Engineer: Which surface of the target does the binder cover? The target is a response regulator transcription factor from Aestuariivirga sp., possibly just part of the protein, and the binder is an 80-residue helical minibinder.

Target: MKRLIMIIDDDAAVRDSLSSVLSTYGYESAACSSARQALREIESARPDCIVLDVRMPEIDGLQMLEMLKRMEGAPPVVIITGHADVPMAVQAMKSGAADFLEKPVVDEDLAASIGAAISENEQTAEEPALIRTMSERFSALTPRERDVAAMVVQGYSSASIAAELSISVRTVDHHRAAILSKMQATSLPQLLRFLLLVPRRGPPAV

Starting binder: MVERELRLLRELIRAAGGGEEASRIERLMREIARLYRRLRDRSISREERRELIREMFRAQRALRRRGEILVDIFFELLDE

The predicted pose of the binder on its target:
């Protein structure tokens, strides 16, 4: 079954050109002229990768990228743009884009970018049993323990945590011991490894 | 602020499973930081900028494979 690539670009000539290139590389494509059309079609189409133009009327592609990345099971997104600059590339990267290509896009670079994005997304889409177990253990932490755990991950010392939370160092050390116990970690390095496996994003955007 | 963030990077390296894995993550974070600083230099050519952007995306993807949160934390550090 061929991979499906969704193309989101308001320029019909670009959509046609990219569709033609993708067909040459054995991909199927679904072209959308707007972010609104793409949002309506993405759940039923279930694309394996999205090629997204940054500059579109009404909603810019970086805003669209952020919306897409909040979706459960979001496909990888490759950004294309006719006006590449460093701030745009960095923002796309911070927002989770898989790659960033400047128009006119070289056919081989597009195909390589899409292939890498799909391959890497498939590797990270598998949820190891360890991640599931660590998430369950993390859910047993109290709100205060979660505050302390977040600061431990950020590299704060017990003294710094105590100062920040306005509690004693002894109380912080008590919380750290409880976190170790509930996460079933035998050392601080192992605890940090476990905590890094737990999804740390907050609730869905509202 | 920078010293706290460097301590965080060291803790993340240790949490990634010890010597070789920690070294790998540290090298990736240093490479992304280097690329980011070079990209902010307005004197580089357009072709060099394009290649640096692609290098940075490759390094970020390698870091993301180790843990998505490492990428988020790293970029927060760079904004300072």
């Amino acid at each position: 079954m061929k991979r499906l690539i969704m193309i989101i670009d308001d320029d019909a000539a670009v959509r046609d050109s990219l569709s033609s290139v993708l067909s040459t590389y054995g991909y199927e494509s679904a072209a959308c002229s707007s972010a609104r059309q793409a949002l309506r079609e993405i759940e039923s189409a279930r694309p394996d990768c999205i090629v997204l133009d940054v500059r579109m009327p009404e909603i810019d592609g970086l805003q669209m990228l952020e919306m897409l990345k909040r979706m459960e099971g979001a496909p990888p997104v490759v950004i294309i743009t006719g006006h590449a600059d460093v701030p745009m590339a960095v923002q796309a990267m911070k927002s989770g884009a898989a790659d960033f290509l400047e128009k006119p896009v070289v056919d081989e670079d597009l195909a390589a970018s899409i292939g890498a994005a799909i391959s890497e997304n498939e590797q990270t889409a598998e949820e190891p049993a360890l991640i599931r177990t660590m998430s369950e253990r993390f859910s047993a932490l109290t709100p205060r323990e979660r505050d302390v755990a977040a600061m431990v991950v950020q590299g704060y010392s017990s003294a710094s945590i105590a100062a920040e939370l306005s509690i004693s160092v002894r109380t912080v050390d008590h919380h750290r011991a409880a976190i170790l116990s509930k996460m079933q970690a035998t050392s601080l390095p192992q605890l940090l490894r476990f905590l890094l496996l737990v999804p740390r994003r907050g609730p869905p955007a509202v | 602020m920078v010293e706290r963030e460097l301590r965080l990077l060291r803790e993340l390296i240790r949490a990634a499973g010890g010597g070789e894995e920690a070294s790998r993550i540290e090298r990736l974070m240093r490479e992304i930081a280097r690329l980011y600083r070079r990209l902010r230099d307005r004197s580089i050519s357009r072709e060099e900028r394009r290649e640096l952007i692609r290098e940075m995306f490759r390094a970020q993807r390698a870091l993301r494979r180790r843990g998505e949160i490492l990428v988020d934390i790293f970029f927060e550090l760079l904004d300072e």

Analyst: It covers a target helix bearing V86, V90, M93 and K94, and the neighboring strand from D99 to E102. The binder's third helix lies across this patch, while its first and fourth reach toward target Q154, L192 and L196. All structures and binding effects here are computed estimates, presumably reasonable but not measured.

Engineer: Take each step against the current lead, for now the starting binder. What does F57→Q + R61→Q do?

Analyst: It is predicted to destabilize the complex severely. Binder F57 rests against target A92, M93 and A97 through F100, while R61 forms salt bridges with target D99 and E120. Glutamine offers neither an aromatic face nor a charge, which may be why no reliable binding arrangement emerges.

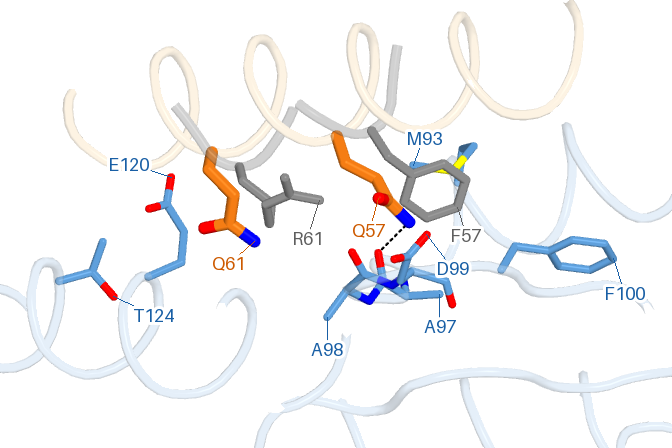
F57→Q + R61→Q near target M93, D99, F100 and E120, with old side chains gray, new ones orange and target residues blue. In every panel, a dashed line is a polar contact in that particular model; the text goes by what most predictions agree on, which may be fewer bonds.

Engineer: What about R54→I + F75→W?

Analyst: The pair is predicted to destabilize the complex. Isoleucine cannot keep R54's salt bridge to target D109, and tryptophan adds bulk where F75 meets target M93 and K94. Either could matter, but the variant's placement is too uncertain to tell.

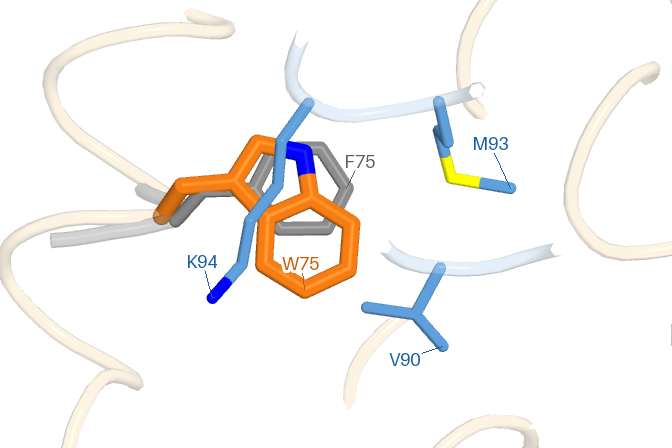
F75→W beside target V90, M93 and K94, with the variant overlaid on the earlier pose.

Engineer: And L12→E + R54→F?

Analyst: Strong destabilization is predicted, with no dependable pose. The charge facing target D109 disappears again, and an acid replaces a leucine that grazes hydrophobic target L196.

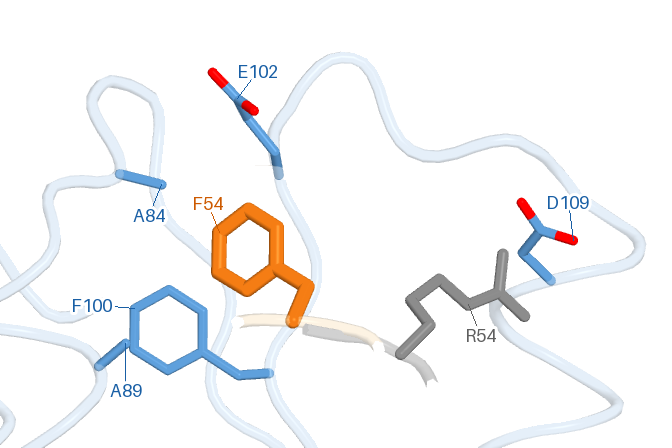
R54→F among target F100, E102 and D109.

Engineer: How does E11→S + R54→E fare?

Analyst: It too is predicted to destabilize the complex greatly, leaving the pose unresolved. Binder E11 has no consistent partner, so I suspect the charge reversal facing target D109. Still, R54 never changes alone, so its role is an inference.

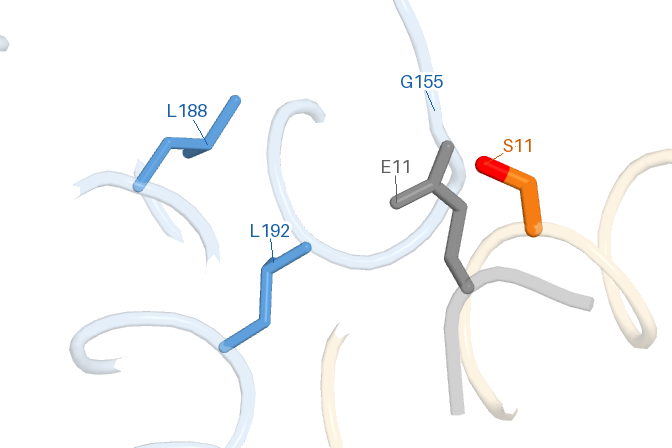
E11→S near target G155, L188 and L192.

Engineer: What happens with L8→N + R49→I?

Analyst: The prediction is a destabilized complex without a trustworthy pose. Binder L8 lies against target Q154 and G155, and R49 against target V86. Both replacements are shorter and may fail to reach those surfaces.

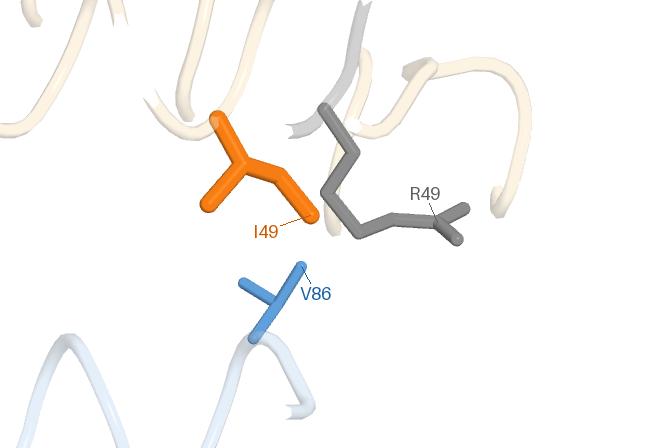
R49→I beside target V86, with the variant overlaid on the earlier pose.

Engineer: And R46→N + F75→A?

Analyst: These mutations are predicted to destabilize the complex, and the binder's position becomes uncertain. Asparagine gives up R46's salt bridge with target E102, while alanine presumably leaves target M93 and K94 less covered.

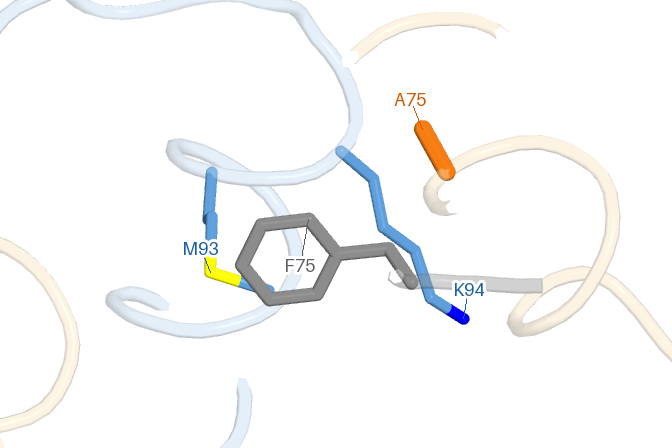
F75→A beside target M93 and K94.

Engineer: What does R14→K + I69→M change?

Analyst: Predicted stability is essentially unchanged, so the starting binder remains the current lead. Position 14 has no regular partner either way. Binder I69 leans on target L196 and R200, whereas methionine only brushes target I131, L196 and V198. Binder L8 and R54 also lose some packing, without evident cost.

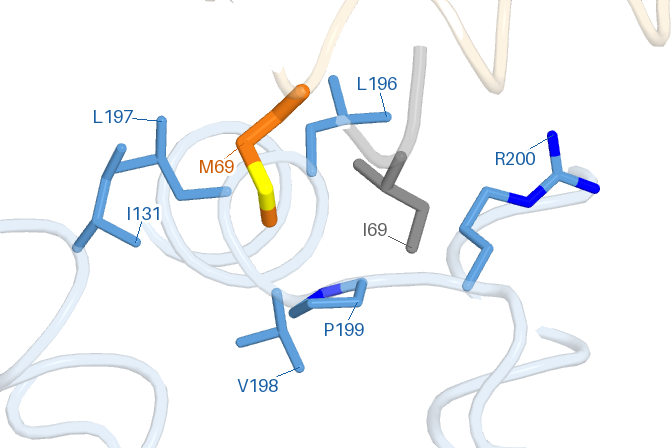
I69→M near target I131, L196, V198 and R200.

Engineer: How about E68→G + F75→L?

Analyst: This pair is predicted to stabilize the complex, and both mutations enter the current lead. Leucine keeps the contacts with target M93 and K94 using a smaller hydrophobic side chain. Position 68 has no lasting contact before or after, though glycine may free the backbone at the start of the fourth helix. The binder shifts, and F57 loses touch with target A98. The contacts alone don't explain the gain.

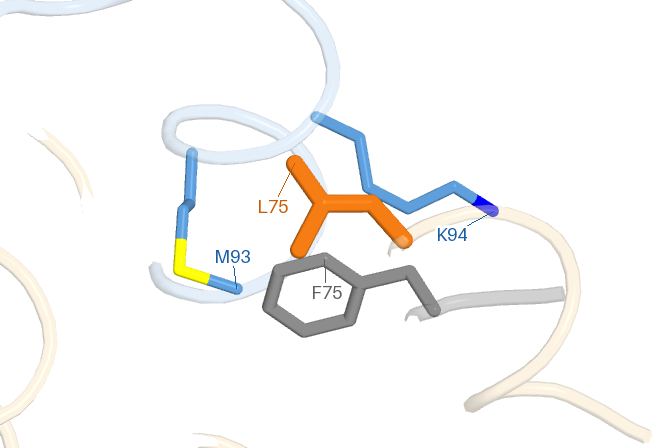
F75→L beside target M93 and K94.

Engineer: What comes of A16→K + R46→N + Q60→W?

Analyst: A large destabilization is predicted, with no credible pose. Binder A16 has no consistent contact, but R46 pairs with target E102, and Q60 touches target M93 and hydrogen-bonds to its backbone. Losing those polar links, or crowding that spot with tryptophan, could be responsible.

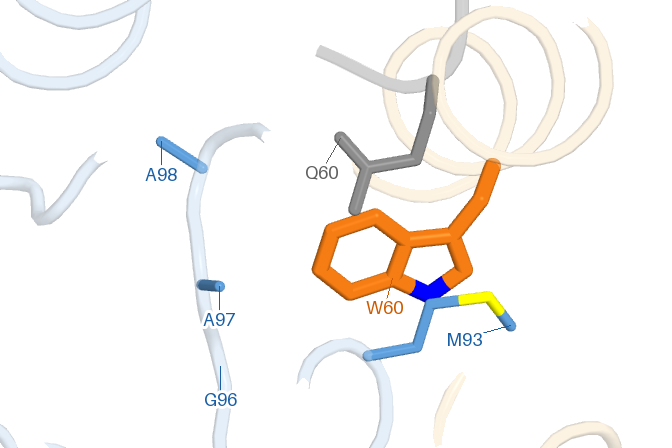
Q60→W near target M93, G96, A97 and A98.

Engineer: And F57→I + D72→H?

Analyst: The complex is predicted to be sharply destabilized, its arrangement unclear. Binder D72 has no regular partner in this lead, whereas F57 spreads across target A89, A92, M93, A97, D99 and F100. Isoleucine is hydrophobic too, but probably cannot cover what the flat ring does.

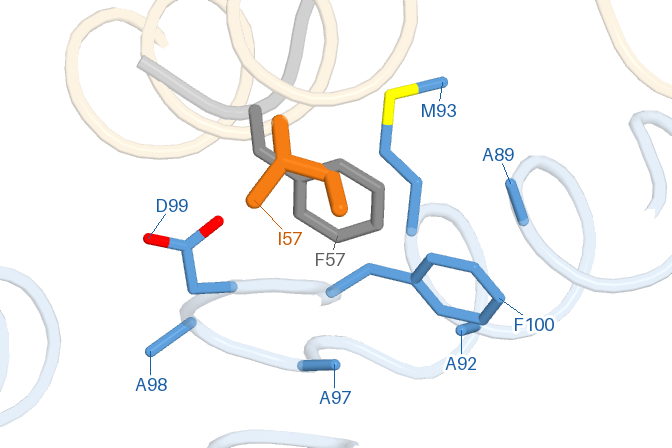
F57→I among target A89, A92, M93 and F100, with the variant overlaid on the earlier pose.

Engineer: What is the effect of G67→S + I69→Y?

Analyst: Predicted stability stays about level, and neither mutation is kept. Loop position 67 remains without a partner. Binder I69 has no persistent contact in this lead, while tyrosine reaches target L196 and L197, and in the shifted pose binder R65 rests on target E120. Added contacts evidently need not bring a gain.

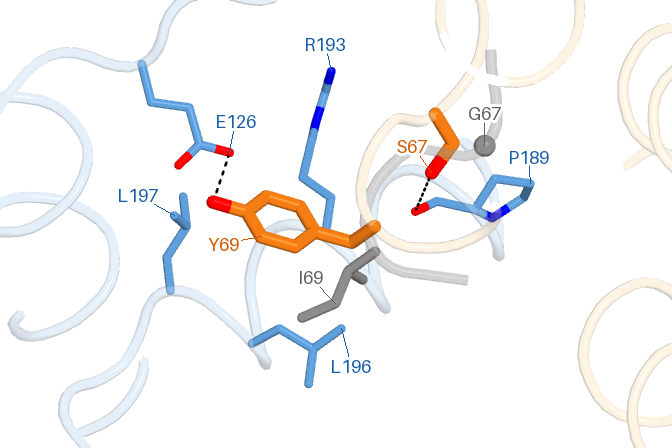
I69→Y + G67→S near target R193, L196 and L197, with the old binder overlaid on the new pose.

Engineer: And L39→M + G67→T?

Analyst: That is predicted to destabilize the complex. Methionine touches target V86 as leucine does, and position 67 still has no partner. As the binder moves, F57 trades target A89 for A98, and binder R64 gains a salt bridge to target E120. These changes give no clear reason for the loss.

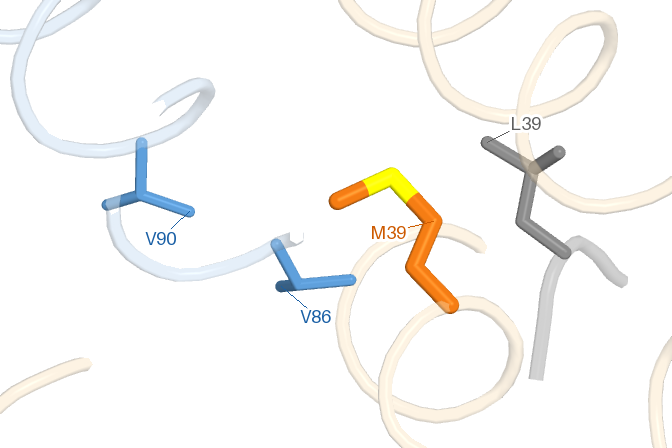
L39→M beside target V86 and V90.

Engineer: What does G17→Y + I69→M do?

Analyst: It is predicted to stabilize the complex, and the current lead takes both mutations. Two positions without steady partners gain them as the pose adjusts: tyrosine meets target P128, and methionine meets target L196. Burying more nonpolar surface plausibly helps. I69→M made no net difference alongside R14→K, so the tyrosine or the changed background may matter.

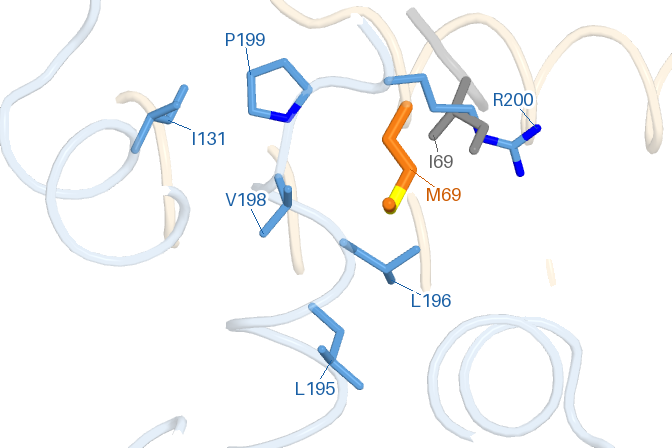
I69→M near target L195, L196, V198 and R200.

Engineer: How does A16→R + L75→V + E76→A turn out?

Analyst: It is predicted to destabilize the complex heavily. Where alanine skims target P128 and L130, arginine presses against target R193, bringing like charges together. Valine still touches target M93 and K94, and the alanine replacing the unpartnered E76 only grazes target R200. The binder shifts, and its R61 loses packing on target A98 and the salt bridge to E120. Repulsion is a plausible cause, though not isolated.

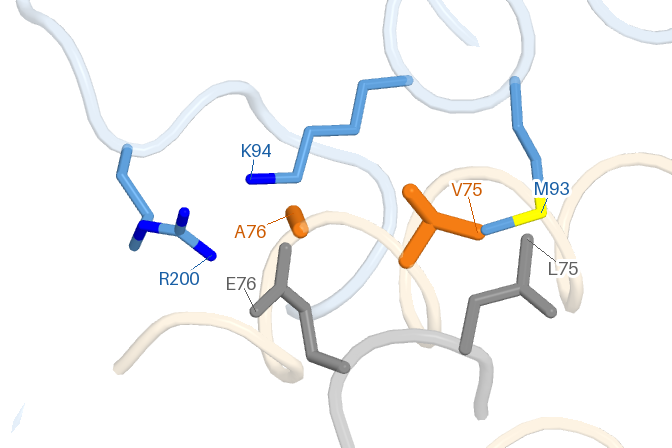
L75→V + E76→A near target M93, K94 and R200.

Engineer: What about R50→L + F57→Y?

Analyst: Marked destabilization is predicted. Leucine exchanges R50's salt bridge to target E102 for packing against target V86 and F100. Tyrosine leaves phenylalanine's broad site and touches only target M93 and K94, perhaps because its hydroxyl fits poorly there. The binder slides, gaining some contacts, but its Y36, L39 and I53 lose target V90, V86 and F100, respectively.

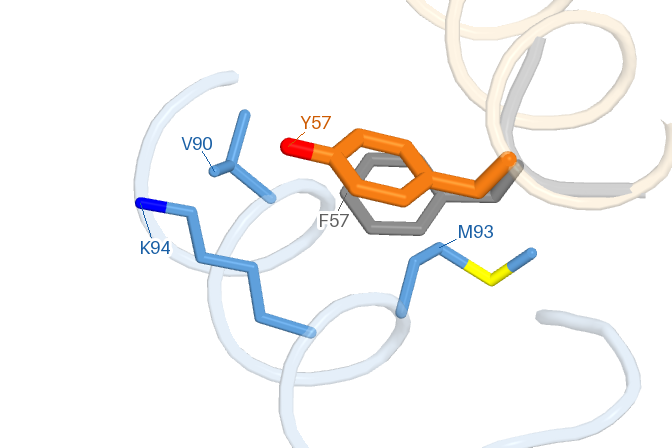
F57→Y near target V90, M93 and K94, with the old binder overlaid on the new pose.

Engineer: And L12→V + D72→H + D79→T?

Analyst: Together they are predicted to stabilize the complex substantially, and all join the current lead. Valine keeps leucine's contact with target L192 and adds V153. Histidine replaces the salt bridge D72 now makes to target R200 with a hydrogen bond, retaining the packing. Threonine likewise swaps a salt bridge to target K94 for a hydrogen bond, and packs against target V90 and K94. Binder L8, A16 and Y17 also pick up target Y156, L192 and R193, respectively. A closer fit may outweigh the lost charge pairs, but no single mutation can be credited.

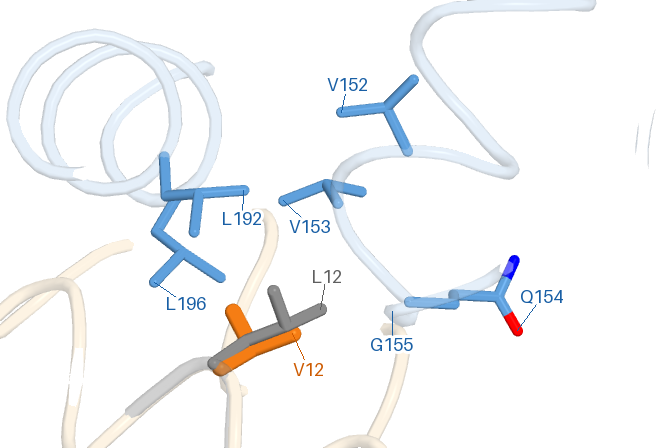
L12→V near target V153, L192 and L196, with the old binder overlaid on the new pose.

Engineer: What does F57→I + E76→D do?

Analyst: The pair is predicted to destabilize the complex. Aspartate preserves the salt bridge E76 now makes with target K94. Isoleucine holds target A92, M93 and D99 but loses A89, A97 and F100, which suggests an underfilled site. Despite small additions elsewhere, binder R49 leaves target V86, and R61 loses its bridge to target D99.

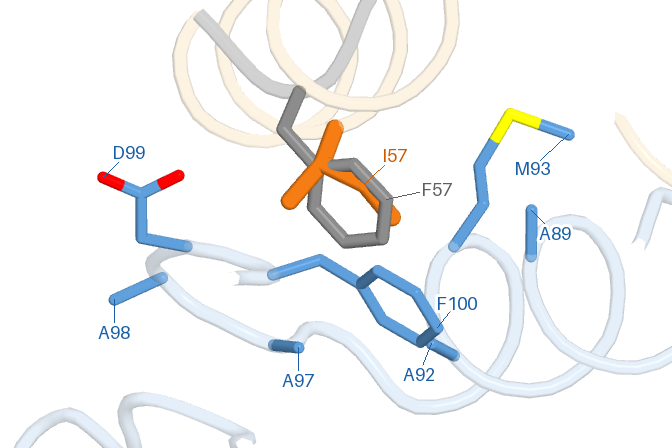
F57→I among target A89, A92, M93, D99 and F100.

Engineer: And R50→N + F57→I + I73→T?

Analyst: Here the predicted destabilization is severe, and no convincing pose remains. Binder R50 only brushes target E102 in this lead, but I73 sits against target Q154. Reducing that side chain while removing the F57 ring may loosen separate parts of the interface at once.

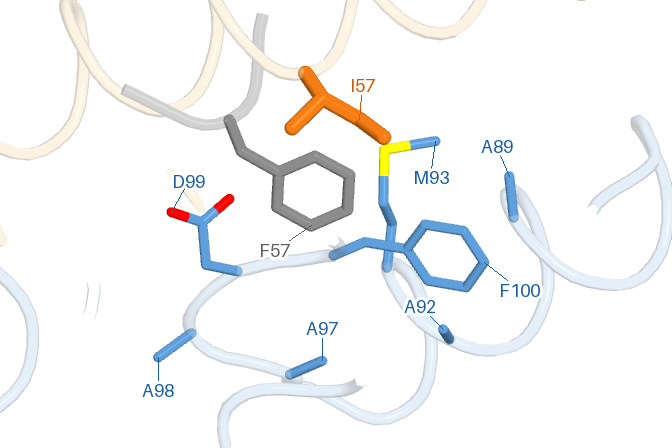
F57→I near target A92, M93, A97 and F100.

Engineer: Which design comes out best overall?

Analyst: The one carrying L12→V + G17→Y + E68→G + I69→M + D72→H + F75→L + D79→T. It is predicted to form a far more stable complex than the starting binder, with a confidently modelled interface.

Final binder: MVERELRLLREVIRAAYGGEEASRIERLMREIARLYRRLRDRSISREERRELIREMFRAQRALRRRGGMLVHIFLELLTE

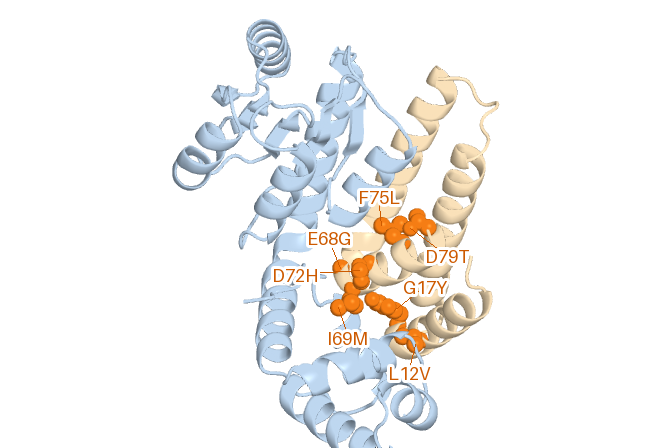
The whole final complex, with the target pale blue, the binder pale orange and side chains that differ from the start as orange spheres.

Engineer: So what does this target want from a binder?

Analyst: The predictions favor a hydrophobic center, with binder F57, I53 and M56 covering the patch around target A89, M93 and F100. Around it they favor arginines facing acids: binder R46 with target E102, R54 with D109, and R61 with D99 and E120. Along target V90, M93 and K94, the best design offers leucine at 75, an acid at 76 and threonine at 79.

On the other flank, it places compact V12 and A16 against target L192, Y17 against R193 and L196, and H72 against R200. The binder backbone from G68 to L70 hydrogen-bonds to target L196, which M69 also covers.

The predictions argue against replacing F57 with glutamine, isoleucine or tyrosine, removing the charge at 54 or 61, putting a positive residue at 16 near target R193, or using tryptophan, alanine or valine at 75. Every step combines mutations, so each of these preferences remains an inference.